# Mutations in a minibinder against an isochorismatase-like protein

The target is an isochorismatase-like domain-containing protein from Butyrivibrio, and the sequence used may represent a single domain. Its binding site consists mostly of loops and helices, which present a mixture of charged, polar and hydrophobic side chains.

Target sequence: MSLALIVIDIQEKYMDKYDMGLVDRVNARIREAEKSGMEVIYVMNSGKNEHDPEYKLADKLFLVSNCIYEKHFPSAFTSERFVGLLDSKSIREIELIGIDGSSCVAKTALDGVKKGYDVTVNLNCVSSINDKIFNETIKRMAEEGIKIIR

Starting sequence of the 73-residue minibinder: MDEEKLRAALDEILGDYWSEETIDQVHNIIVAAADLSTEAIMQKIHDQLPDDLMFQMFQIEEAIEELKEEDRQ

All structures and changes in binding described here are computed, and none comes from a laboratory measurement. Each design carries one mutation and is compared with the parent sequence, meaning the best design up to that point. At the start, the binder meets the target mainly through its fourth helix.

1. The first design changes binder phenylalanine 55 to histidine. Phe55 lies in the fourth helix and rests against target Tyr14, Ile99 and Asp100. Modelled against the target, the variant shows a gain in affinity, and it becomes the parent sequence. His55 keeps those neighbours and adds hydrogen bonds to target Asp9 and Asn45, suggesting that this pocket has polar groups a phenyl ring cannot satisfy. Among other shifts, binder Glu12 gains a salt bridge to target Lys132.

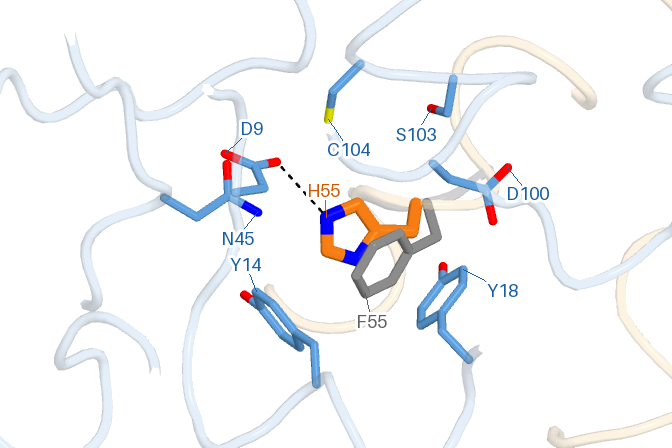
Phenylalanine 55 (gray, old) to histidine (orange, new), with target residues in blue, including Asp9, Tyr14, Asn45 and Asp100. Here and below, any dashes link polar atoms that lie close in one sampled model; a bond that most other predictions lack is treated as absent in the text.

2. Mutating histidine 55 to asparagine replaces the ring that bonds to target Asp9 and Asn45. The predicted verdict is essentially unchanged binding, and histidine stays. Asn55 retains target Tyr14 and Asn45 as partners but gives up Asp9, Ile99 and Asp100, while binder Gln56 gains hydrogen bonds to target Tyr18 and Asp100. A medium-sized amide seems able to stand in for histidine, perhaps with its neighbour's help.

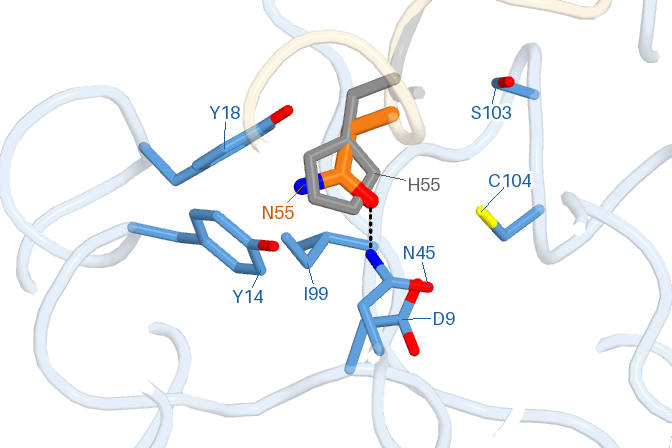
Histidine 55 to asparagine, with target Asp9, Tyr14, Tyr18 and Asn45.

3. In the binder's third helix, histidine 46 to tyrosine alters a residue that touches target Phe73 and hydrogen-bonds to the backbone of target His72. In silico, the variant's affinity is on par with that of the parent sequence, which is retained. Tyr46 lies against target Lys48, His72 and Phe73 and makes a backbone hydrogen bond to Lys48. The broader packing may simply offset the lost bond to His72.

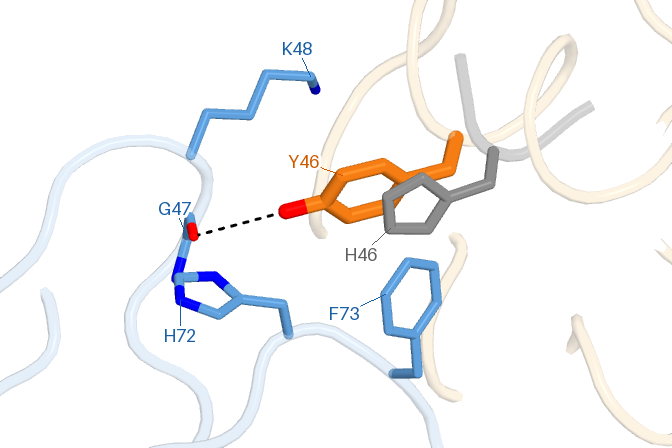
Histidine 46 to tyrosine, beside target Lys48, His72 and Phe73.

4. This design changes phenylalanine 58 to glutamine in the fourth helix. Phe58 nestles among target Ser103, Ala106, Lys107 and Leu110, with a backbone hydrogen bond to Ser103. For this binder, the mutation is predicted to hinder binding severely, and it is dropped. No reliable bound arrangement emerges, so its contacts are unknown. A polar amide is probably a poor partner for the largely nonpolar surface that the ring covers.

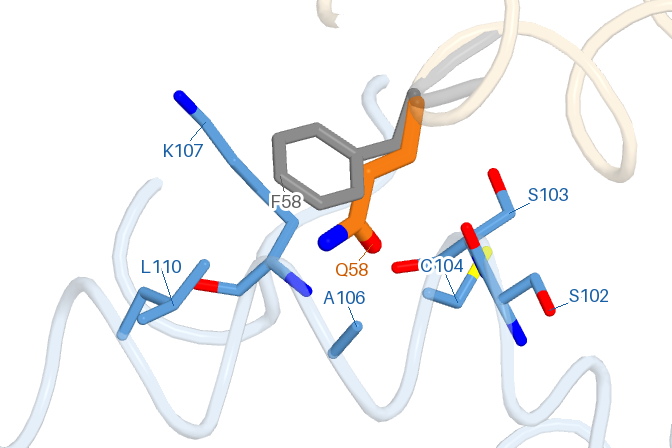
Phenylalanine 58 to glutamine, overlaid on the parent's pose, with target Ser103, Ala106, Lys107 and Leu110.

5. Phenylalanine 58 to tryptophan offers a larger ring to the same target patch around Ala106 and Leu110. With this mutation, the complex is expected to form far less readily, so Phe58 remains. The binder cannot be placed with confidence. Aromatic character alone appears insufficient, and the indole may be too bulky for the space.

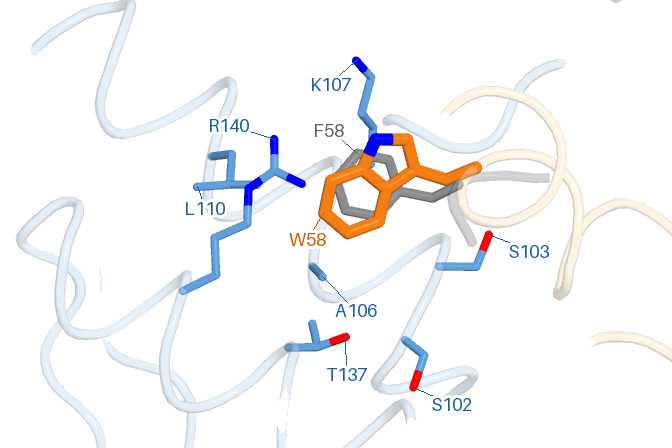
Phenylalanine 58 to tryptophan, near target Ala106, Lys107, Leu110 and Arg140.

6. Methionine 54 to leucine changes a fourth-helix residue that contacts target Asn45, His72, Phe73 and Pro74. The mutation leaves predicted binding about the same and is not adopted. Leu54 touches those same residues and preserves the backbone hydrogen bond to target Ser103, as might be expected of a hydrophobic side chain of similar volume.

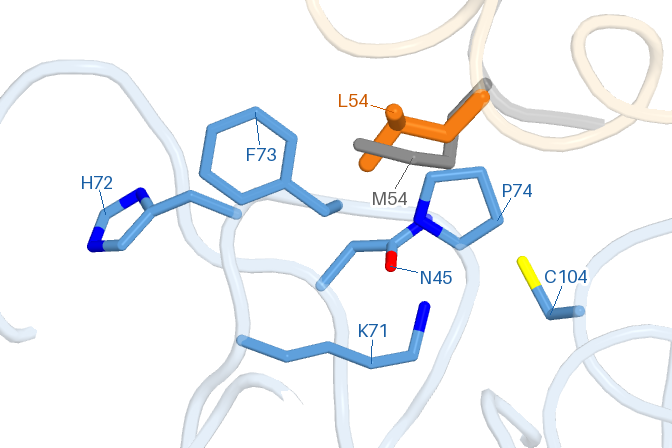
Methionine 54 to leucine, with target Asn45, His72, Phe73 and Pro74.

7. Methionine 54 to valine shortens the side chain lying against target Asn45, His72, Phe73 and Pro74. Assessed against the target, this design shows a large computed gain in affinity and becomes the parent sequence. Val54 keeps target Asn45, Phe73 and the backbone bond to Ser103, and trades His72 and Pro74 for Cys104. Its compact, β-branched shape may let the helix seat more closely. Binder Asp52 also gains a hydrogen bond to target Tyr55, but the leucine design has that bond too, making it an unlikely explanation.

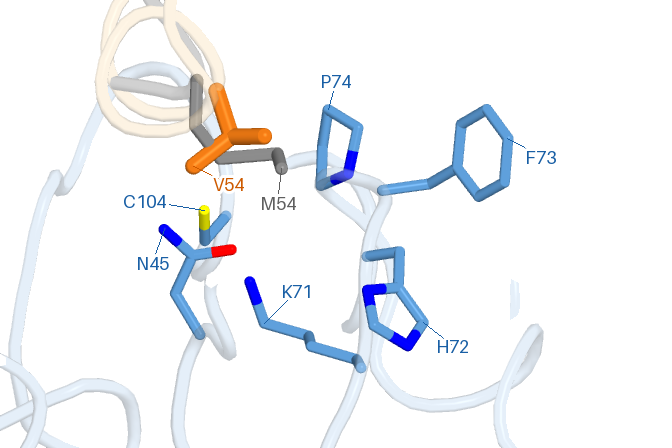
Methionine 54 to valine, with target Asn45, Phe73, Pro74 and Cys104.

8. Glutamine 59 to histidine replaces a fourth-helix residue that leans on target Ser102 and Ile133. The computed verdict is sharply reduced binding, and Gln59 is kept. His59 holds both contacts and adds hydrogen bonds to target Thr137 and the Ser102 backbone. However, the backbone bonds from binder Asp51 to target Asn45 and from binder Phe58 to target Ser103 disappear. The local gains may come at the cost of how the whole helix sits.

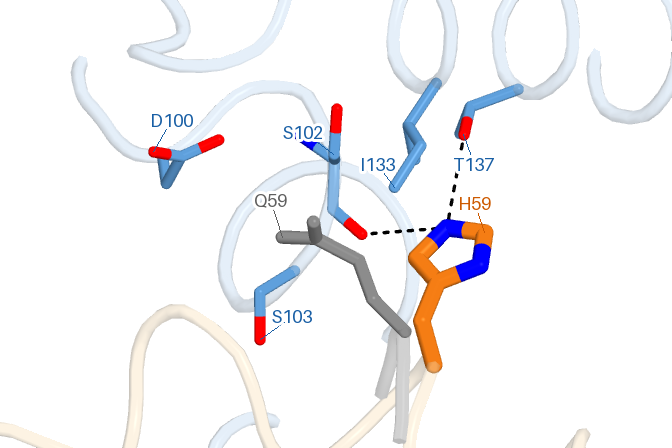
Glutamine 59 to histidine, near target Ser102, Ile133 and Thr137.

9. The next mutation is histidine 55 to serine. In the current parent sequence, His55 hydrogen-bonds to target Asp9 and fits against Tyr14, Ile99 and Asp100. In silico, affinity declines steeply, and the design is set aside. It yields no dependable model of the complex. Serine is polar, but probably too short to fill the pocket or reach its hydrogen-bonding groups.

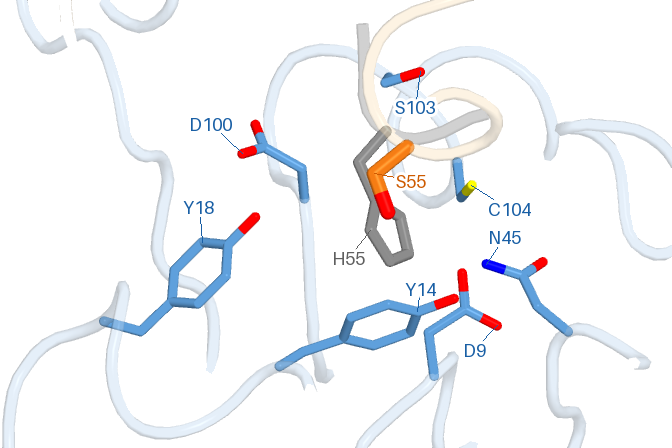
Histidine 55 to serine, with target Asp9, Tyr14, Asn45 and Asp100.

10. Histidine 55 to lysine puts a positive charge where the ring meets target Asp9 and Asp100. For this binder, the mutation greatly hinders modelled binding and is not kept. The binder's position on the target is left uncertain. Despite the nearby acids, a long, flexible chain may be unable to match the pocket's shape or pay the cost of burying its charge.

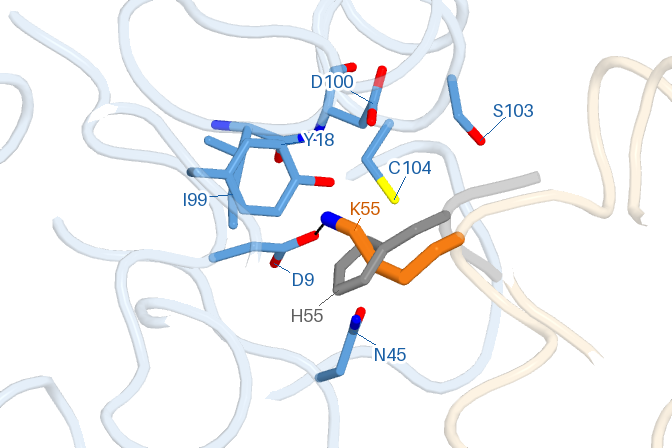
Histidine 55 to lysine, with target Asp9, Asn45, Ile99 and Asp100.

11. Phenylalanine 58 to serine substitutes a small hydroxyl side chain for the ring contacting target Ser103, Ala106, Lys107 and Leu110. The complex is predicted to form much less readily, so the parent sequence stands. No trustworthy bound structure results, but serine would presumably leave the hydrophobic patch uncovered.

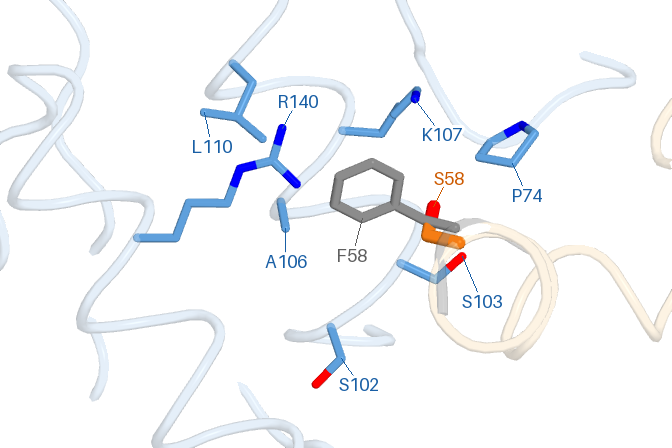
Phenylalanine 58 to serine, with target Ser103, Ala106, Lys107 and Leu110.

12. Glutamate 61 to tryptophan changes a fourth-helix residue that only grazes target Lys107 in the parent sequence. The mutation weakens predicted binding and is discarded. Trp61 finds no lasting partner on the target. Losing the negative charge near Lys107 may matter, although so faint a contact offers limited evidence.

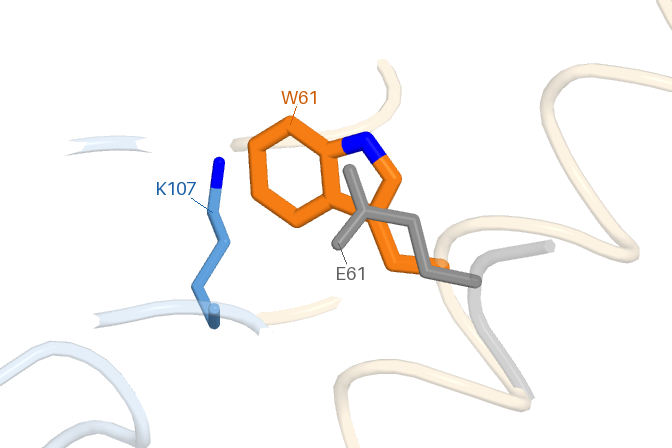
Glutamate 61 to tryptophan, with target Lys107.

13. Glutamine 56 to tyrosine, also in the fourth helix, replaces a residue in light contact with target Tyr18, Asp100, Ser103 and Ile129. Modelled against the target, the variant shows a loss in affinity, and Gln56 stays. Tyr56 settles on target Ile129, but binder Glu12 leaves target Ile133 and binder Asp51 loses its backbone bond to target Asn45. Making room for the ring may disturb the surrounding interface.

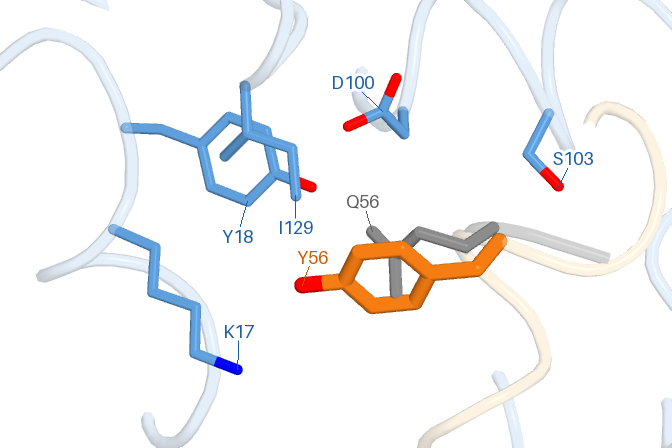
Glutamine 56 to tyrosine, near target Tyr18, Asp100, Ser103 and Ile129.

14. Histidine 55 to tryptophan enlarges the ring held among target Asp9, Tyr14, Ile99 and Asp100. The predicted verdict is greatly reduced binding, and histidine is retained. The calculation settles on no convincing complex. Tryptophan can also donate a hydrogen bond, so its size is the likelier obstacle.

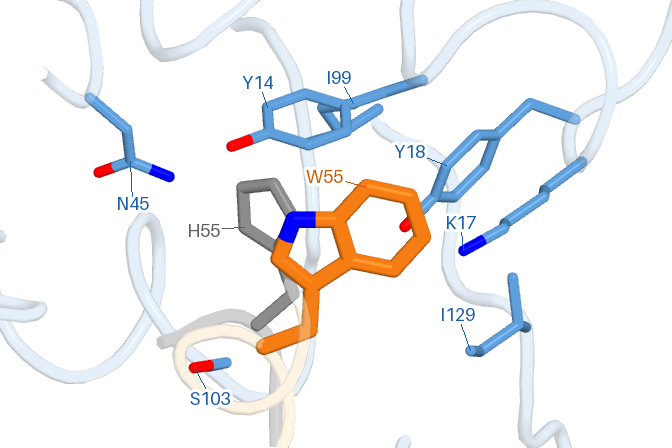
Histidine 55 to tryptophan, with target Tyr14, Tyr18, Asn45 and Ile99.

15. Histidine 55 to phenylalanine restores the starting residue in place of the one bonded to target Asp9, now alongside binder Val54. In silico, affinity falls far below that of the parent sequence, which stands. Phe55 still touches target Tyr14, Ile99 and Asp100 but cannot hydrogen-bond to Asp9, and binder Asp52 loses its bond to target Tyr14. This supports the inference that the pocket needs polarity as well as packing.

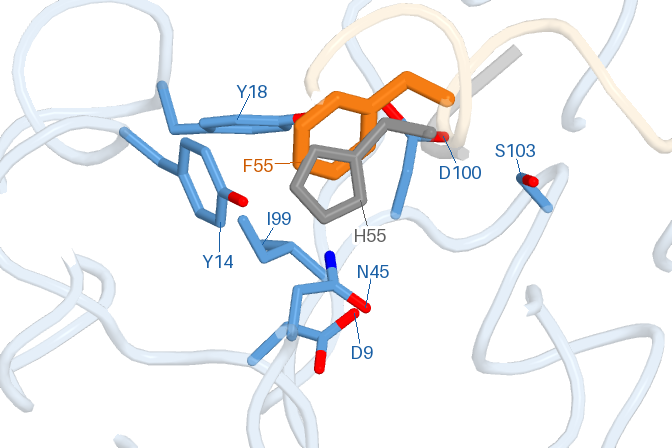
Histidine 55 to phenylalanine, with target Asp9, Tyr14, Ile99 and Asp100.

16. Aspartate 51 to proline alters the beginning of the fourth helix. Asp51 touches target Gly47, forms a salt bridge and a hydrogen bond with Lys48, and makes a backbone bond to Asn45. For this binder, the mutation is predicted to help binding, and it joins the parent sequence. Pro51 keeps Gly47 and Asn45 but relinquishes Lys48, while binder Asp52 now packs against target Tyr55. Proline often suits a helix's first turn, and its rigidity may outweigh the lost salt bridge.

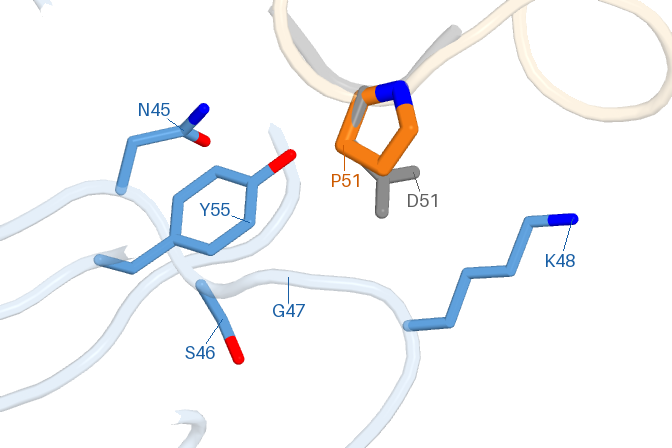
Aspartate 51 to proline, beside target Asn45, Gly47, Lys48 and Tyr55.

17. Phenylalanine 58 to leucine puts an aliphatic side chain where the ring meets target Ser103, Ala106, Lys107 and Leu110. The complex is expected to form less readily, and Phe58 is kept. Leu58 preserves the other contacts but falls short of Leu110. Partial coverage of the patch could explain why the predicted penalty is milder than with glutamine or serine.

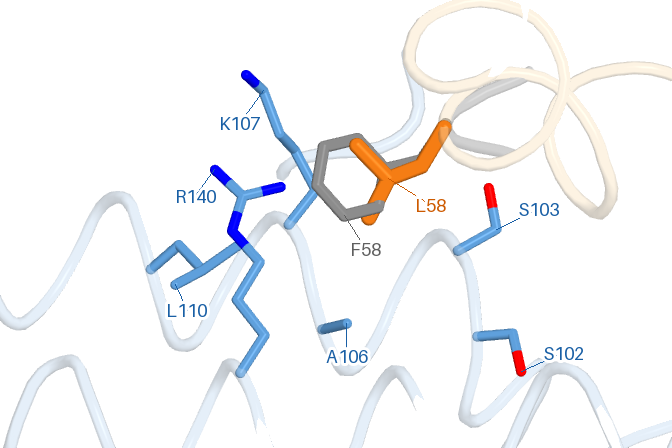
Phenylalanine 58 to leucine, with target Ser103, Ala106, Lys107 and Leu110.

18. Histidine 55 to valine brings a small hydrophobic residue to the position contacting target Asp9, Tyr14, Ile99 and Asp100. The mutation strongly weakens computed binding and is dropped. Of those partners, Val55 retains only Tyr14, though it adds a backbone bond to target Ser103. Binder Pro51 loses its bond to target Asn45, and binder Val54 parts from target Cys104. Valine seems to lack both the reach and the polarity for this pocket.

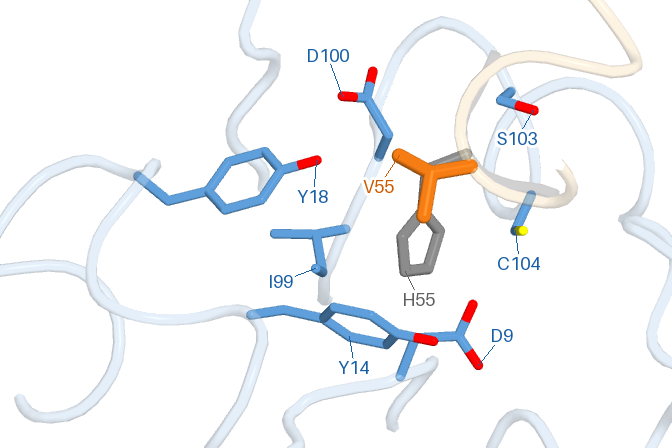
Histidine 55 to valine, with target Asp9, Tyr14, Ile99 and Ser103.

19. Tyrosine 17 to valine changes a binder loop residue that rests on target Lys17 and Ile129. Modelled against the target, the variant shows a gain in affinity and is carried forward. Val17 keeps only the contact with Ile129. A smaller hydrophobic group may fit more easily here, but the contacts alone do not explain the gain.

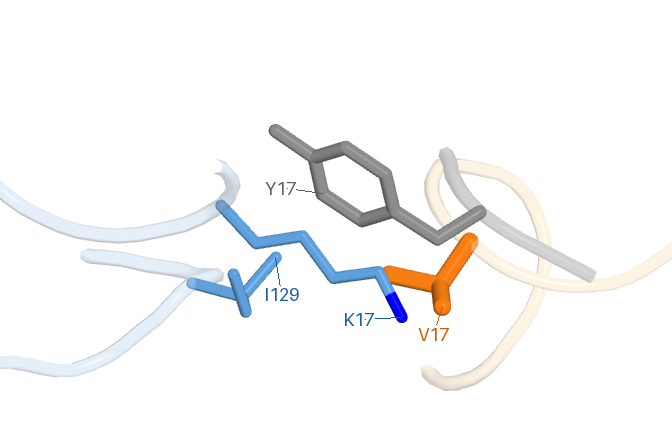
Binder tyrosine 17 to valine, with target Lys17 and Ile129.

The best design overall is design 19, which combines Val17, Pro51, Val54 and His55. It is predicted to bind far better than the starting sequence, and its interface is modelled with confidence.

Final sequence: MDEEKLRAALDEILGDVWSEETIDQVHNIIVAAADLSTEAIMQKIHDQLPPDLVHQMFQIEEAIEELKEEDRQ

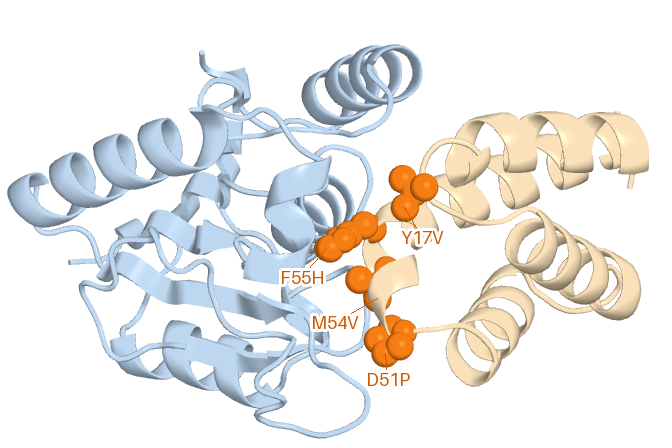
The whole final complex, with the target in pale blue, the binder in pale orange and the side chains that differ from the start as orange spheres.

The predictions favor a binder whose fourth helix carries the interface through positions 54, 55 and 58. Position 54 does best with compact, hydrophobic valine against target Phe73 and Cys104. Position 55 calls for a medium-sized hydrogen-bonding side chain near target Asp9 and Asn45: histidine, or asparagine, which is comparable in the one background tested. Position 58 favors phenylalanine, which spans the target patch from Ser103 to Leu110.

Around this core, the predictions favor proline at binder position 51, valine at 17 against target Ile129, and glutamine over the rings tried at 56 and 59. In the final model, binder Glu12, Asp52, Glu61 and Glu62 form salt bridges with target Lys132, Lys13, Lys107 and Arg140 respectively, although only Glu61 is tested by mutation. The choices to avoid, by the same predictions, are very small, very large, purely hydrophobic or long cationic side chains at 55, polar, smaller or bulkier ones at 58, and tryptophan at 61, along with mutations that add local contacts while costing the helix its backbone hydrogen bonds to target Asn45 and Ser103.